# A minibinder against a Paenibacillus DinB-like domain-containing protein

The target sequence, possibly one domain of this protein: MEIELEVIQSMLVKFKSEGKWTLQAISQLSEEDITWSPNQESNSIANLVAHIRGCVHSRIETIFYDIADSRDRDKEFEYGLKMSIEEAYNMTKESFDIIIQYLEHLSFNPNLLLSQPFTNRPLLYSVK

The starting minibinder, 64 residues long: DLKKWLELVKKMVEQHGPNSPPMLDNMKFLFMILIKTDEDDSEEEKEEVREELIELQKEYSPEQ

Computed backbone of the complex, before any changes:
Amino acid sequence: MEIELEVIQSMLVKFKSEGKWTLQAISQLSEEDITWSPNQESNSIANLVAHIRGCVHSRIETIFYDIADSRDRDKEFEYGLKMSIEEAYNMTKESFDIIIQYLEHLSFNPNLLLSQPFTNRPLLYSVK
Amino acid sequence: DLKKWLELVKKMVEQHGPNSPPMLDNMKFLFMILIKTDEDDSEEEKEEVREELIELQKEYSPEQ
């Protein structure tokens, strides 16, 4: 009975469900809906999509998979950030696909949670 | 249920003790992403779990 696997599987189930519903919701929106925010202090759907993609890039792609950091966090929170339906859908799909593949990777080797330096060392430098 | 997930995380962290900070940081990251799209749980429950994760992280990490 491995608690690590139970934690990972719980998250995997939840992310698969949330990803499916989020993509379905995005596909029913207009570009105006995606860009709209009620005021400059509130994030739009475009802001949320870009922010999630940036977080996934920084924490999973860069740290875990050793992909060069190309994140522009300031752009993620830009007021009036424009995004087409196709862009929002594709970014969201990429974000969830990466998270799910990461969780699946961990479920096959849960000891990666214990042996991986998440502070400043990519996984690729610590393993073959 | 977020609270059930939190209890599982707490058990995992306690079993690993001083080795738990990397896994706790990973769980906090995944939680923060999840709640941005989660419409099933209340904002109150999300904040409670967030606060518990922060307290847990302080317990297993040095402050300085």

The site was largely helical and hydrophobic, with charged edges. The binder's first helix lay against target Ile3, Glu4, Val7 and Met11. Its second ran from target Leu113 and Tyr102, past Phe15, Cys55 and Ile60, to Leu48 and Phe96, ending in an acidic loop near target Glu18.

Every structure and binding outcome here was predicted by computation rather than measured. Each design was made by swapping residues in the incumbent, the best binder up to that point.

## His16Tyr+Pro22Asn

His16Tyr+Pro22Asn scored below the starting design and was dropped. Binder His16 had hydrogen-bonded to target Glu4 and rested on Leu114, while binder Pro22 had grazed target Leu113, Gln116 and Phe118. The new design could not be placed reliably, so its contacts offered no explanation.

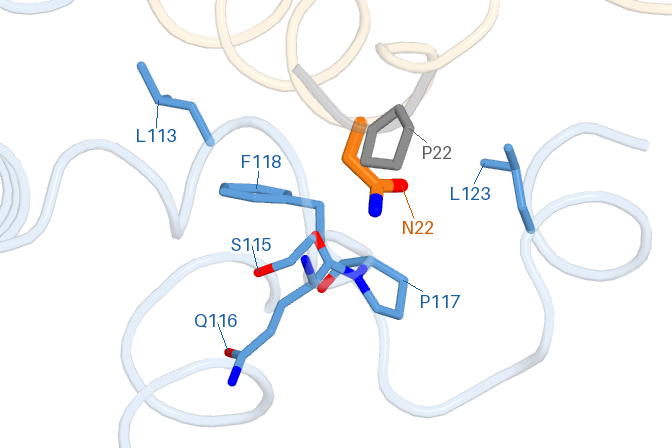
Pro22Asn is shown with the old side chain gray, the new one orange, and target residues including Leu113, Gln116 and Phe118 blue. Dashes in these pictures mark polar contacts in a single prediction; the description keeps to bonds found in a majority of the models.

## Met23Phe+Asn26Gln

Met23Phe+Asn26Gln came out behind in the prediction. Binder Met23 had covered target Leu113 and Leu114, and binder Asn26 had hydrogen-bonded to target Tyr102. A rigid ring may have fitted less readily than flexible methionine, but the pose was uncertain and neither swap was isolated.

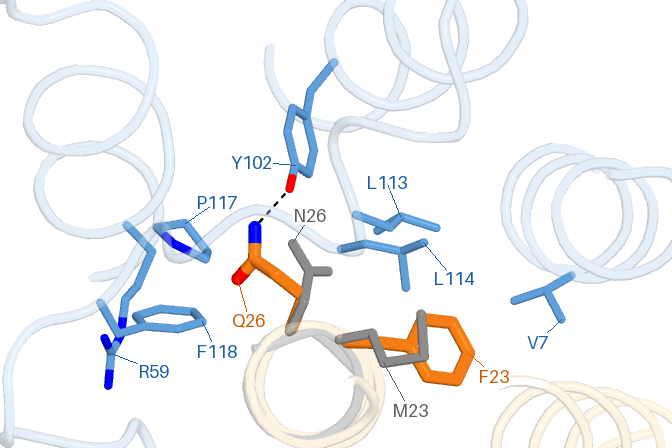
Met23Phe and Asn26Gln appear with target Tyr102, Leu113 and Leu114.

## Lys11Arg+Pro22Val+Asp40Glu

With Lys11Arg+Pro22Val+Asp40Glu, the binder scored below the start. Its Lys11 had leaned on target Ile3, and its Asp40 had sat near target Glu18, a like-charge pairing that glutamate would preserve. Valine removed proline's backbone constraint. No dependable complex emerged to distinguish these effects.

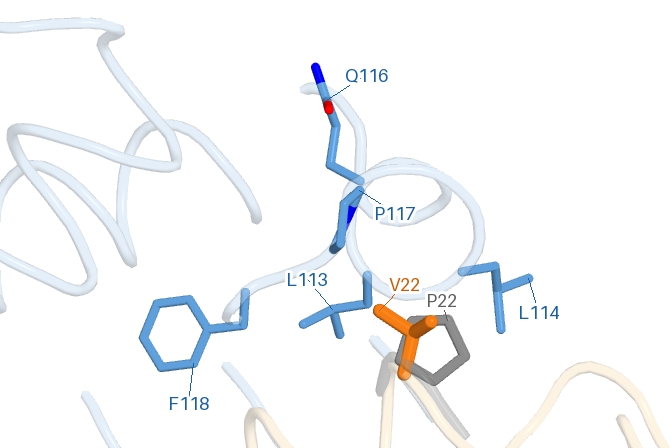
Pro22Val is drawn beside target Leu113, Gln116 and Phe118.

## Met12Ala+Gln15Lys+Lys28Tyr

Met12Ala+Gln15Lys+Lys28Tyr came out far ahead in the prediction and became the incumbent. Binder Met12 had spread across target Ile3, Glu4 and Val7, whereas alanine met only Ile3. Binder Lys15 exchanged glutamine's contact with target Ile3 for a salt bridge to Glu4. Binder Tyr28 brushed target Leu124, where lysine had made no lasting contact.

Less bulk and a complementary charge plausibly seated the first helix better against the target's acidic amino terminus, although no single swap could be credited.

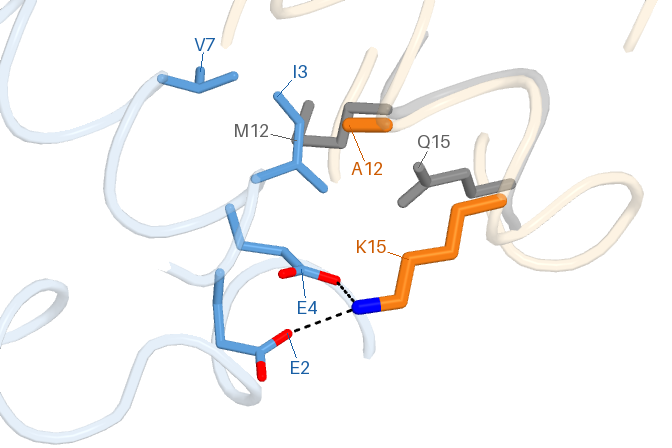
Met12Ala and Gln15Lys are shown with target Glu2, Ile3, Glu4 and Val7.

## Lys15Asn+Pro22Glu+Phe29Asn

Lys15Asn+Pro22Glu+Phe29Asn scored far below the new incumbent. Binder Lys15 had paired with target Glu4, Pro22 with target Leu114, and Phe29 with target Cys55, Arg59 and Ile60. Although the new pose was unresolved, removing both a positive charge and an aromatic anchor was a likely cost.

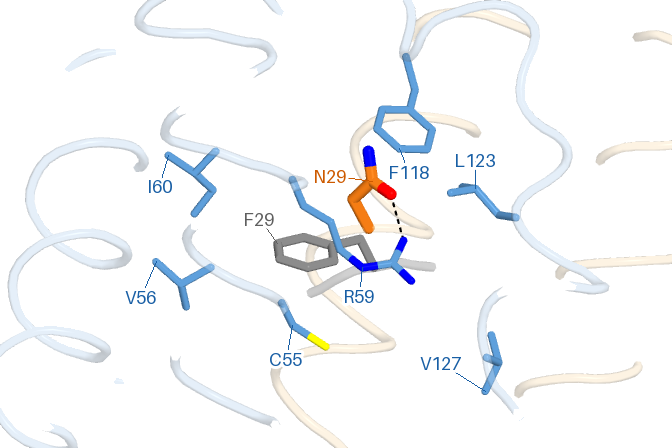
Phe29Asn appears among target Cys55, Arg59, Ile60 and Phe118.

## Leu30Tyr+Phe31Tyr+Asp40Gly

The prediction put Leu30Tyr+Phe31Tyr+Asp40Gly far behind. Binder Leu30 had nestled against target Met11 and Phe15, a nonpolar surface that may not accommodate tyrosine's size and hydroxyl. Binder Phe31 had only skimmed Met11. Glycine removed a charge near target Glu18 but may have loosened the loop. No reliable pose was available to check these ideas.

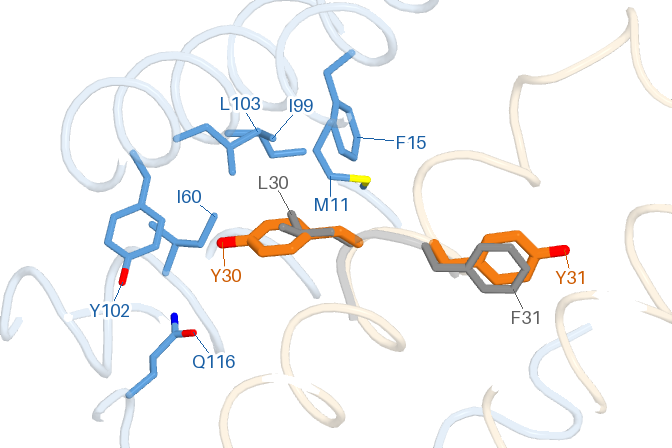
Leu30Tyr and Phe31Tyr are drawn with target Met11, Phe15, Tyr102 and Leu103.

## Tyr28Phe+Phe31Val+Ser61Asp

Tyr28Phe+Phe31Val+Ser61Asp scored far below the incumbent. Binder Tyr28 and Phe31 had made only glancing contact with target Leu124 and Met11, respectively, and binder Ser61 had no steady partner. Such sparse contacts did not explain why the design lost its defined placement.

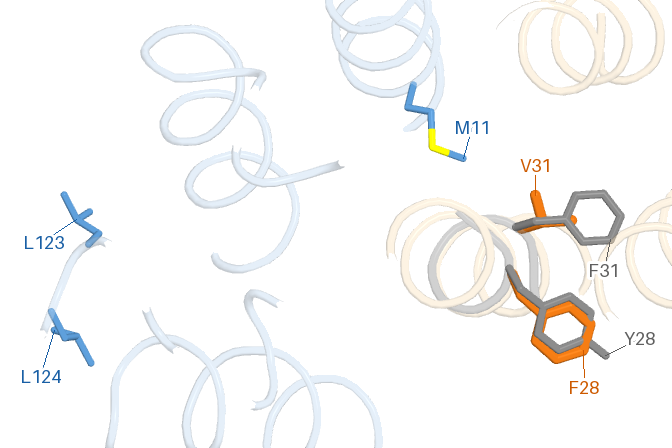
Tyr28Phe and Phe31Val appear with target Met11, Leu123 and Leu124.

## Asn19Ala+Phe29Met+Asp38Glu

The design carrying Asn19Ala+Phe29Met+Asp38Glu fell far behind in the prediction. Binder Asn19 had scarcely reached target Leu114, and Asp38Glu retained the negative charge that had faced target Glu18. Methionine may have been a poor substitute for a flat ring against target Cys55, Arg59 and Ile60, but the complex was too uncertain to tell.

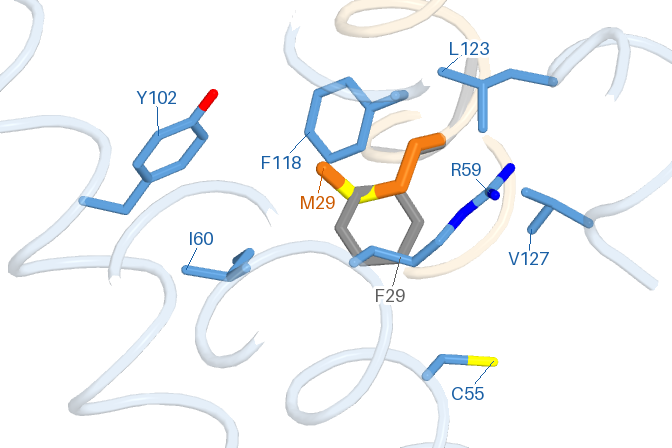
Phe29Met is shown near target Cys55, Arg59 and Ile60.

## Ala12Phe+Lys15Ala+Met27Ile

Ala12Phe+Lys15Ala+Met27Ile scored far below the incumbent. The swaps restored bulk beside target Ile3, removed the lysine that bridged to target Glu4, and put a branched residue where methionine had met target Val7. Any of these could have unseated the binder, which found no convincing pose.

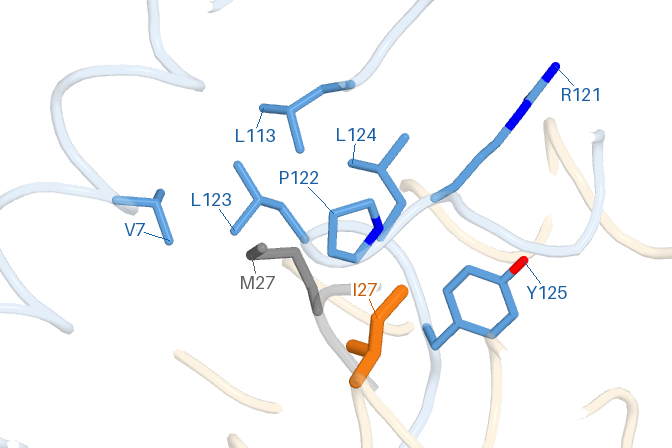
Met27Ile is drawn with target Val7, Leu113 and Leu123.

## Met23Ile+Met27Trp+Leu30Val

In the prediction, Met23Ile+Met27Trp+Leu30Val came out far behind. Binder Met23 had held target Leu113 through packing and a backbone hydrogen bond, while binder Met27 and Leu30 had covered target Val7, Met11 and Phe15. All the replacements were hydrophobic, yet placement became unreliable, suggesting that shape also mattered.

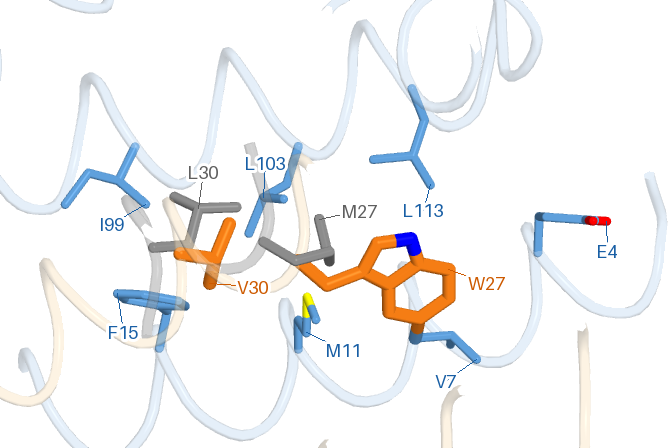
Met27Trp and Leu30Val appear beside target Val7, Met11 and Phe15.

## Ala12Ser+Asn26Arg+Lys36Arg

Ala12Ser+Asn26Arg+Lys36Arg scored far below the incumbent. Binder Arg26 kept the hydrogen bond to target Tyr102 and added others to the backbone of target Leu112, Leu113 and Ser115. However, binder Ser12 only grazed target Ile3, and binder Arg36 left target Leu48 and Ile52 for the backbone of Lys128. Binder Ile33 also lost target Cys55. The new polar contacts apparently did not repay the lost nonpolar packing.

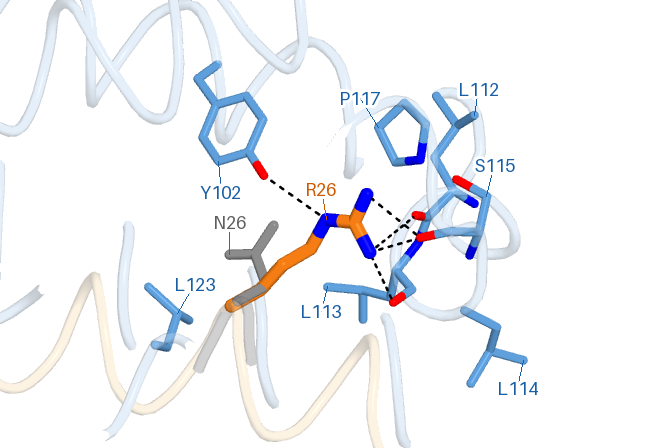
Asn26Arg is shown with target Tyr102, Leu112, Leu113 and Ser115.

## Asn19Lys+Asn26Gln+Asp41Glu

Asn19Lys+Asn26Gln+Asp41Glu scored above the incumbent and replaced it. Longer than asparagine by one methylene, binder Gln26 kept the bond to target Tyr102, hydrogen-bonded to the backbone of Leu112, Leu113 and Gln116, and lay against Phe118. Binder position 19 still only brushed target Leu114, and in this model binder Glu41 lacked aspartate's salt bridge to target Lys14.

The amide's reach seemed the likeliest benefit. Its earlier setback alongside Met23Phe suggested that any gain depended on the surrounding sequence.

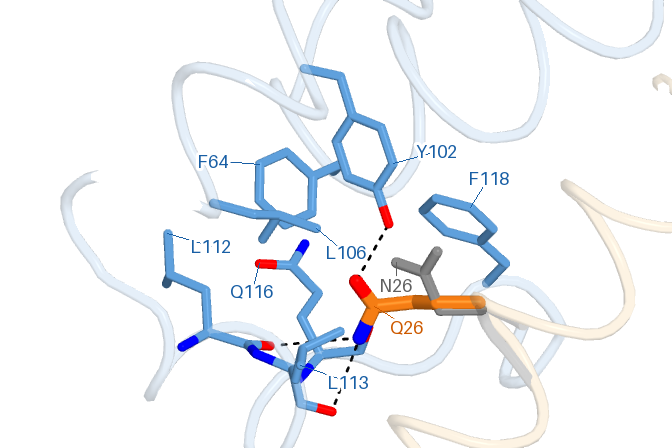
Asn26Gln appears among target Tyr102, Leu112, Leu113, Gln116 and Phe118.

## His16Tyr+Asp38Ser

His16Tyr+Asp38Ser came out ahead in the prediction, and both swaps were carried forward. Binder Tyr16 reproduced histidine's hydrogen bond to target Glu4 and its packing against Leu114. Neutral serine removed a like charge beside target Glu18, and binder Lys15 gained a salt bridge to target Glu2.

Reduced repulsion was a reasonable explanation, since His16Tyr changed no partners and had earlier scored lower alongside Pro22Asn. Neither swap was tested alone.

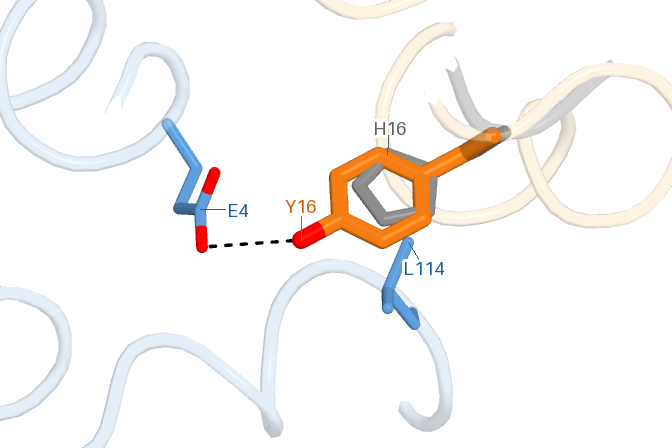
His16Tyr is drawn against target Glu4 and Leu114.

## Trp5Arg+Asp25Ile+Leu34Ile

Trp5Arg+Asp25Ile+Leu34Ile scored about level with the incumbent, which was retained. Binder Arg5 traded tryptophan's contact with target Met11 for hydrogen bonds to Ser10, while approaching the like-charged Lys14. Binder Ile25 gave up hydrogen bonds to the backbone of target Phe118 and Thr119 but added packing against Leu123. Binder Ile34 kept target Met11, Lys14 and Phe15 and lost Glu18. Gains and losses may have cancelled.

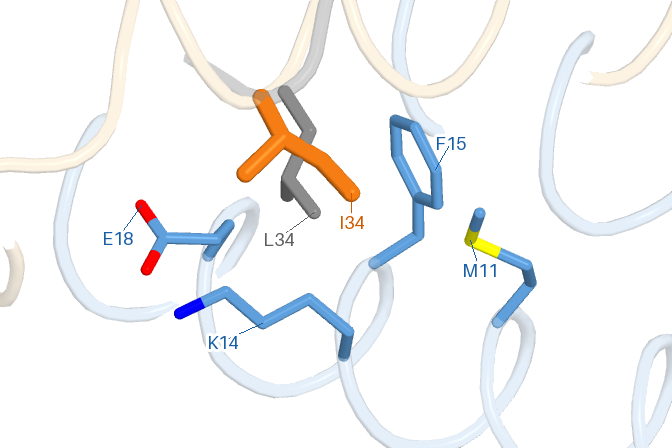
Leu34Ile is shown beside target Met11, Lys14, Phe15 and Glu18.

## Ala12Gln+Gln26Leu+Glu41Asp

The prediction left Ala12Gln+Gln26Leu+Glu41Asp far behind. Leucine could not supply binder Gln26's side-chain hydrogen bonds, and glutamine added bulk beside target Ile3. Binder Glu41, which bridged to target Lys14 in the current incumbent, was shortened. Losing the amide was a plausible cause, though no trustworthy pose resulted.

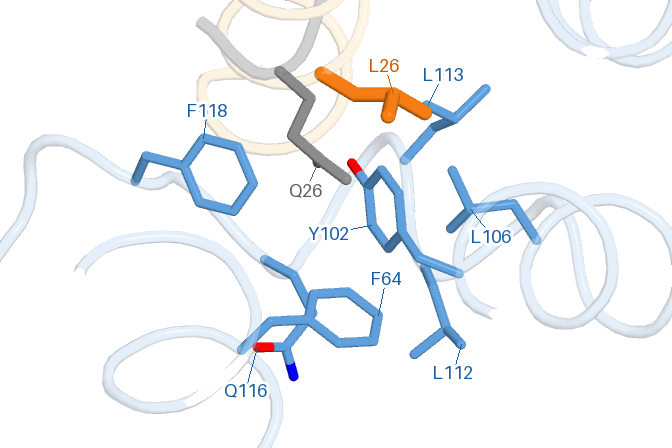
Gln26Leu is laid onto the earlier design's pose near target Tyr102, Leu112, Leu113 and Gln116.

## Ala12Ile+Gln26Phe+Leu34Ser

With Ala12Ile+Gln26Phe+Leu34Ser, the design scored far below the incumbent. Isoleucine enlarged the residue facing target Ile3, phenylalanine removed the amide bonded to target Tyr102, and serine replaced a leucine spanning target Met11, Lys14, Phe15 and Glu18. The pose was indeterminate, but both polar and nonpolar contacts probably suffered.

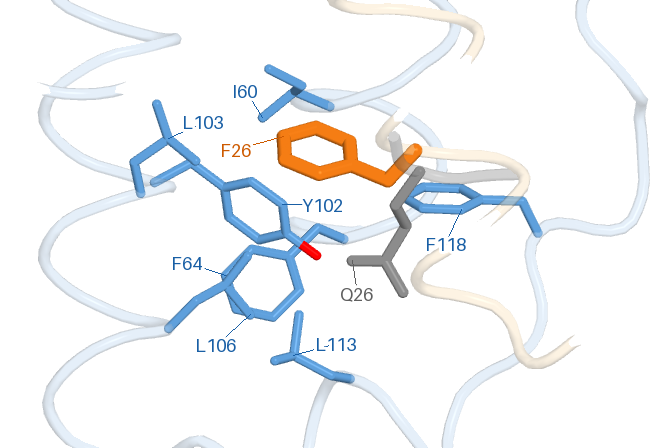
Gln26Phe appears with target Phe64, Tyr102, Leu113 and Phe118.

## Pro22Ser+Phe29Lys+Ser38Asp

Pro22Ser+Phe29Lys+Ser38Asp came out far behind in the prediction. Binder Pro22 had rested on target Leu114 and Pro117, and binder Phe29 among target Cys55, Val56, Arg59, Ile60 and Phe118. Lysine would bring positive charge beside that arginine, while aspartate would restore negative charge near target Glu18. Without a credible pose, both penalties remained inferences.

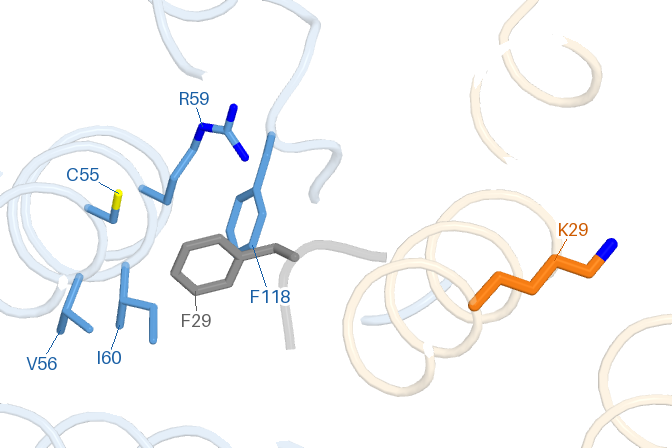
Phe29Lys is laid onto the earlier design's pose among target Cys55, Val56, Arg59, Ile60 and Phe118.

## What the target wanted from a binder

The best design was the incumbent established by His16Tyr+Asp38Ser. It carried Met12Ala+Gln15Lys+His16Tyr+Asn19Lys+Asn26Gln+Lys28Tyr+Asp38Ser+Asp41Glu, scored far above the start, and had a confidently predicted interface.

Its sequence was: DLKKWLELVKKAVEKYGPKSPPMLDQMYFLFMILIKTSEDESEEEKEEVREELIELQKEYSPEQ

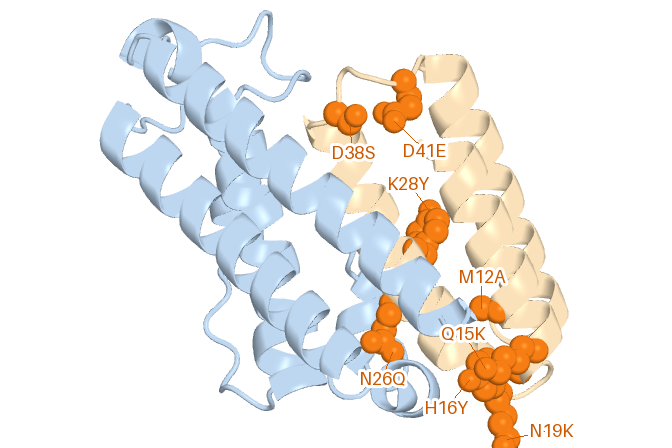
The whole final complex shows the target in pale blue, the binder in pale orange, and side chains that differ from the start as orange spheres.

The predictions favored a closely fitted hydrophobic face on the binder's second helix: an aromatic Phe29 against target Ile60 and Phe118, leucines at binder positions 30 and 34 over target Met11 and Phe15, and flexible methionines at 23 and 27. Beside this face they favored glutamine at binder position 26, its neutral amide linking target Tyr102 to the backbone around Leu113.

At the edges, they favored a binder with a small Ala12 against target Ile3, a positive Lys15 near target Glu2 and Glu4, and a neutral Ser38 beside target Glu18. They disfavored designs that replaced binder Pro22, Phe29 or Leu30, enlarged position 12, made position 26 hydrophobic, or drew position 36 away from target Leu48 and Ile52. Because every swap came with others, these preferences were better supported as combinations than as rules for single residues.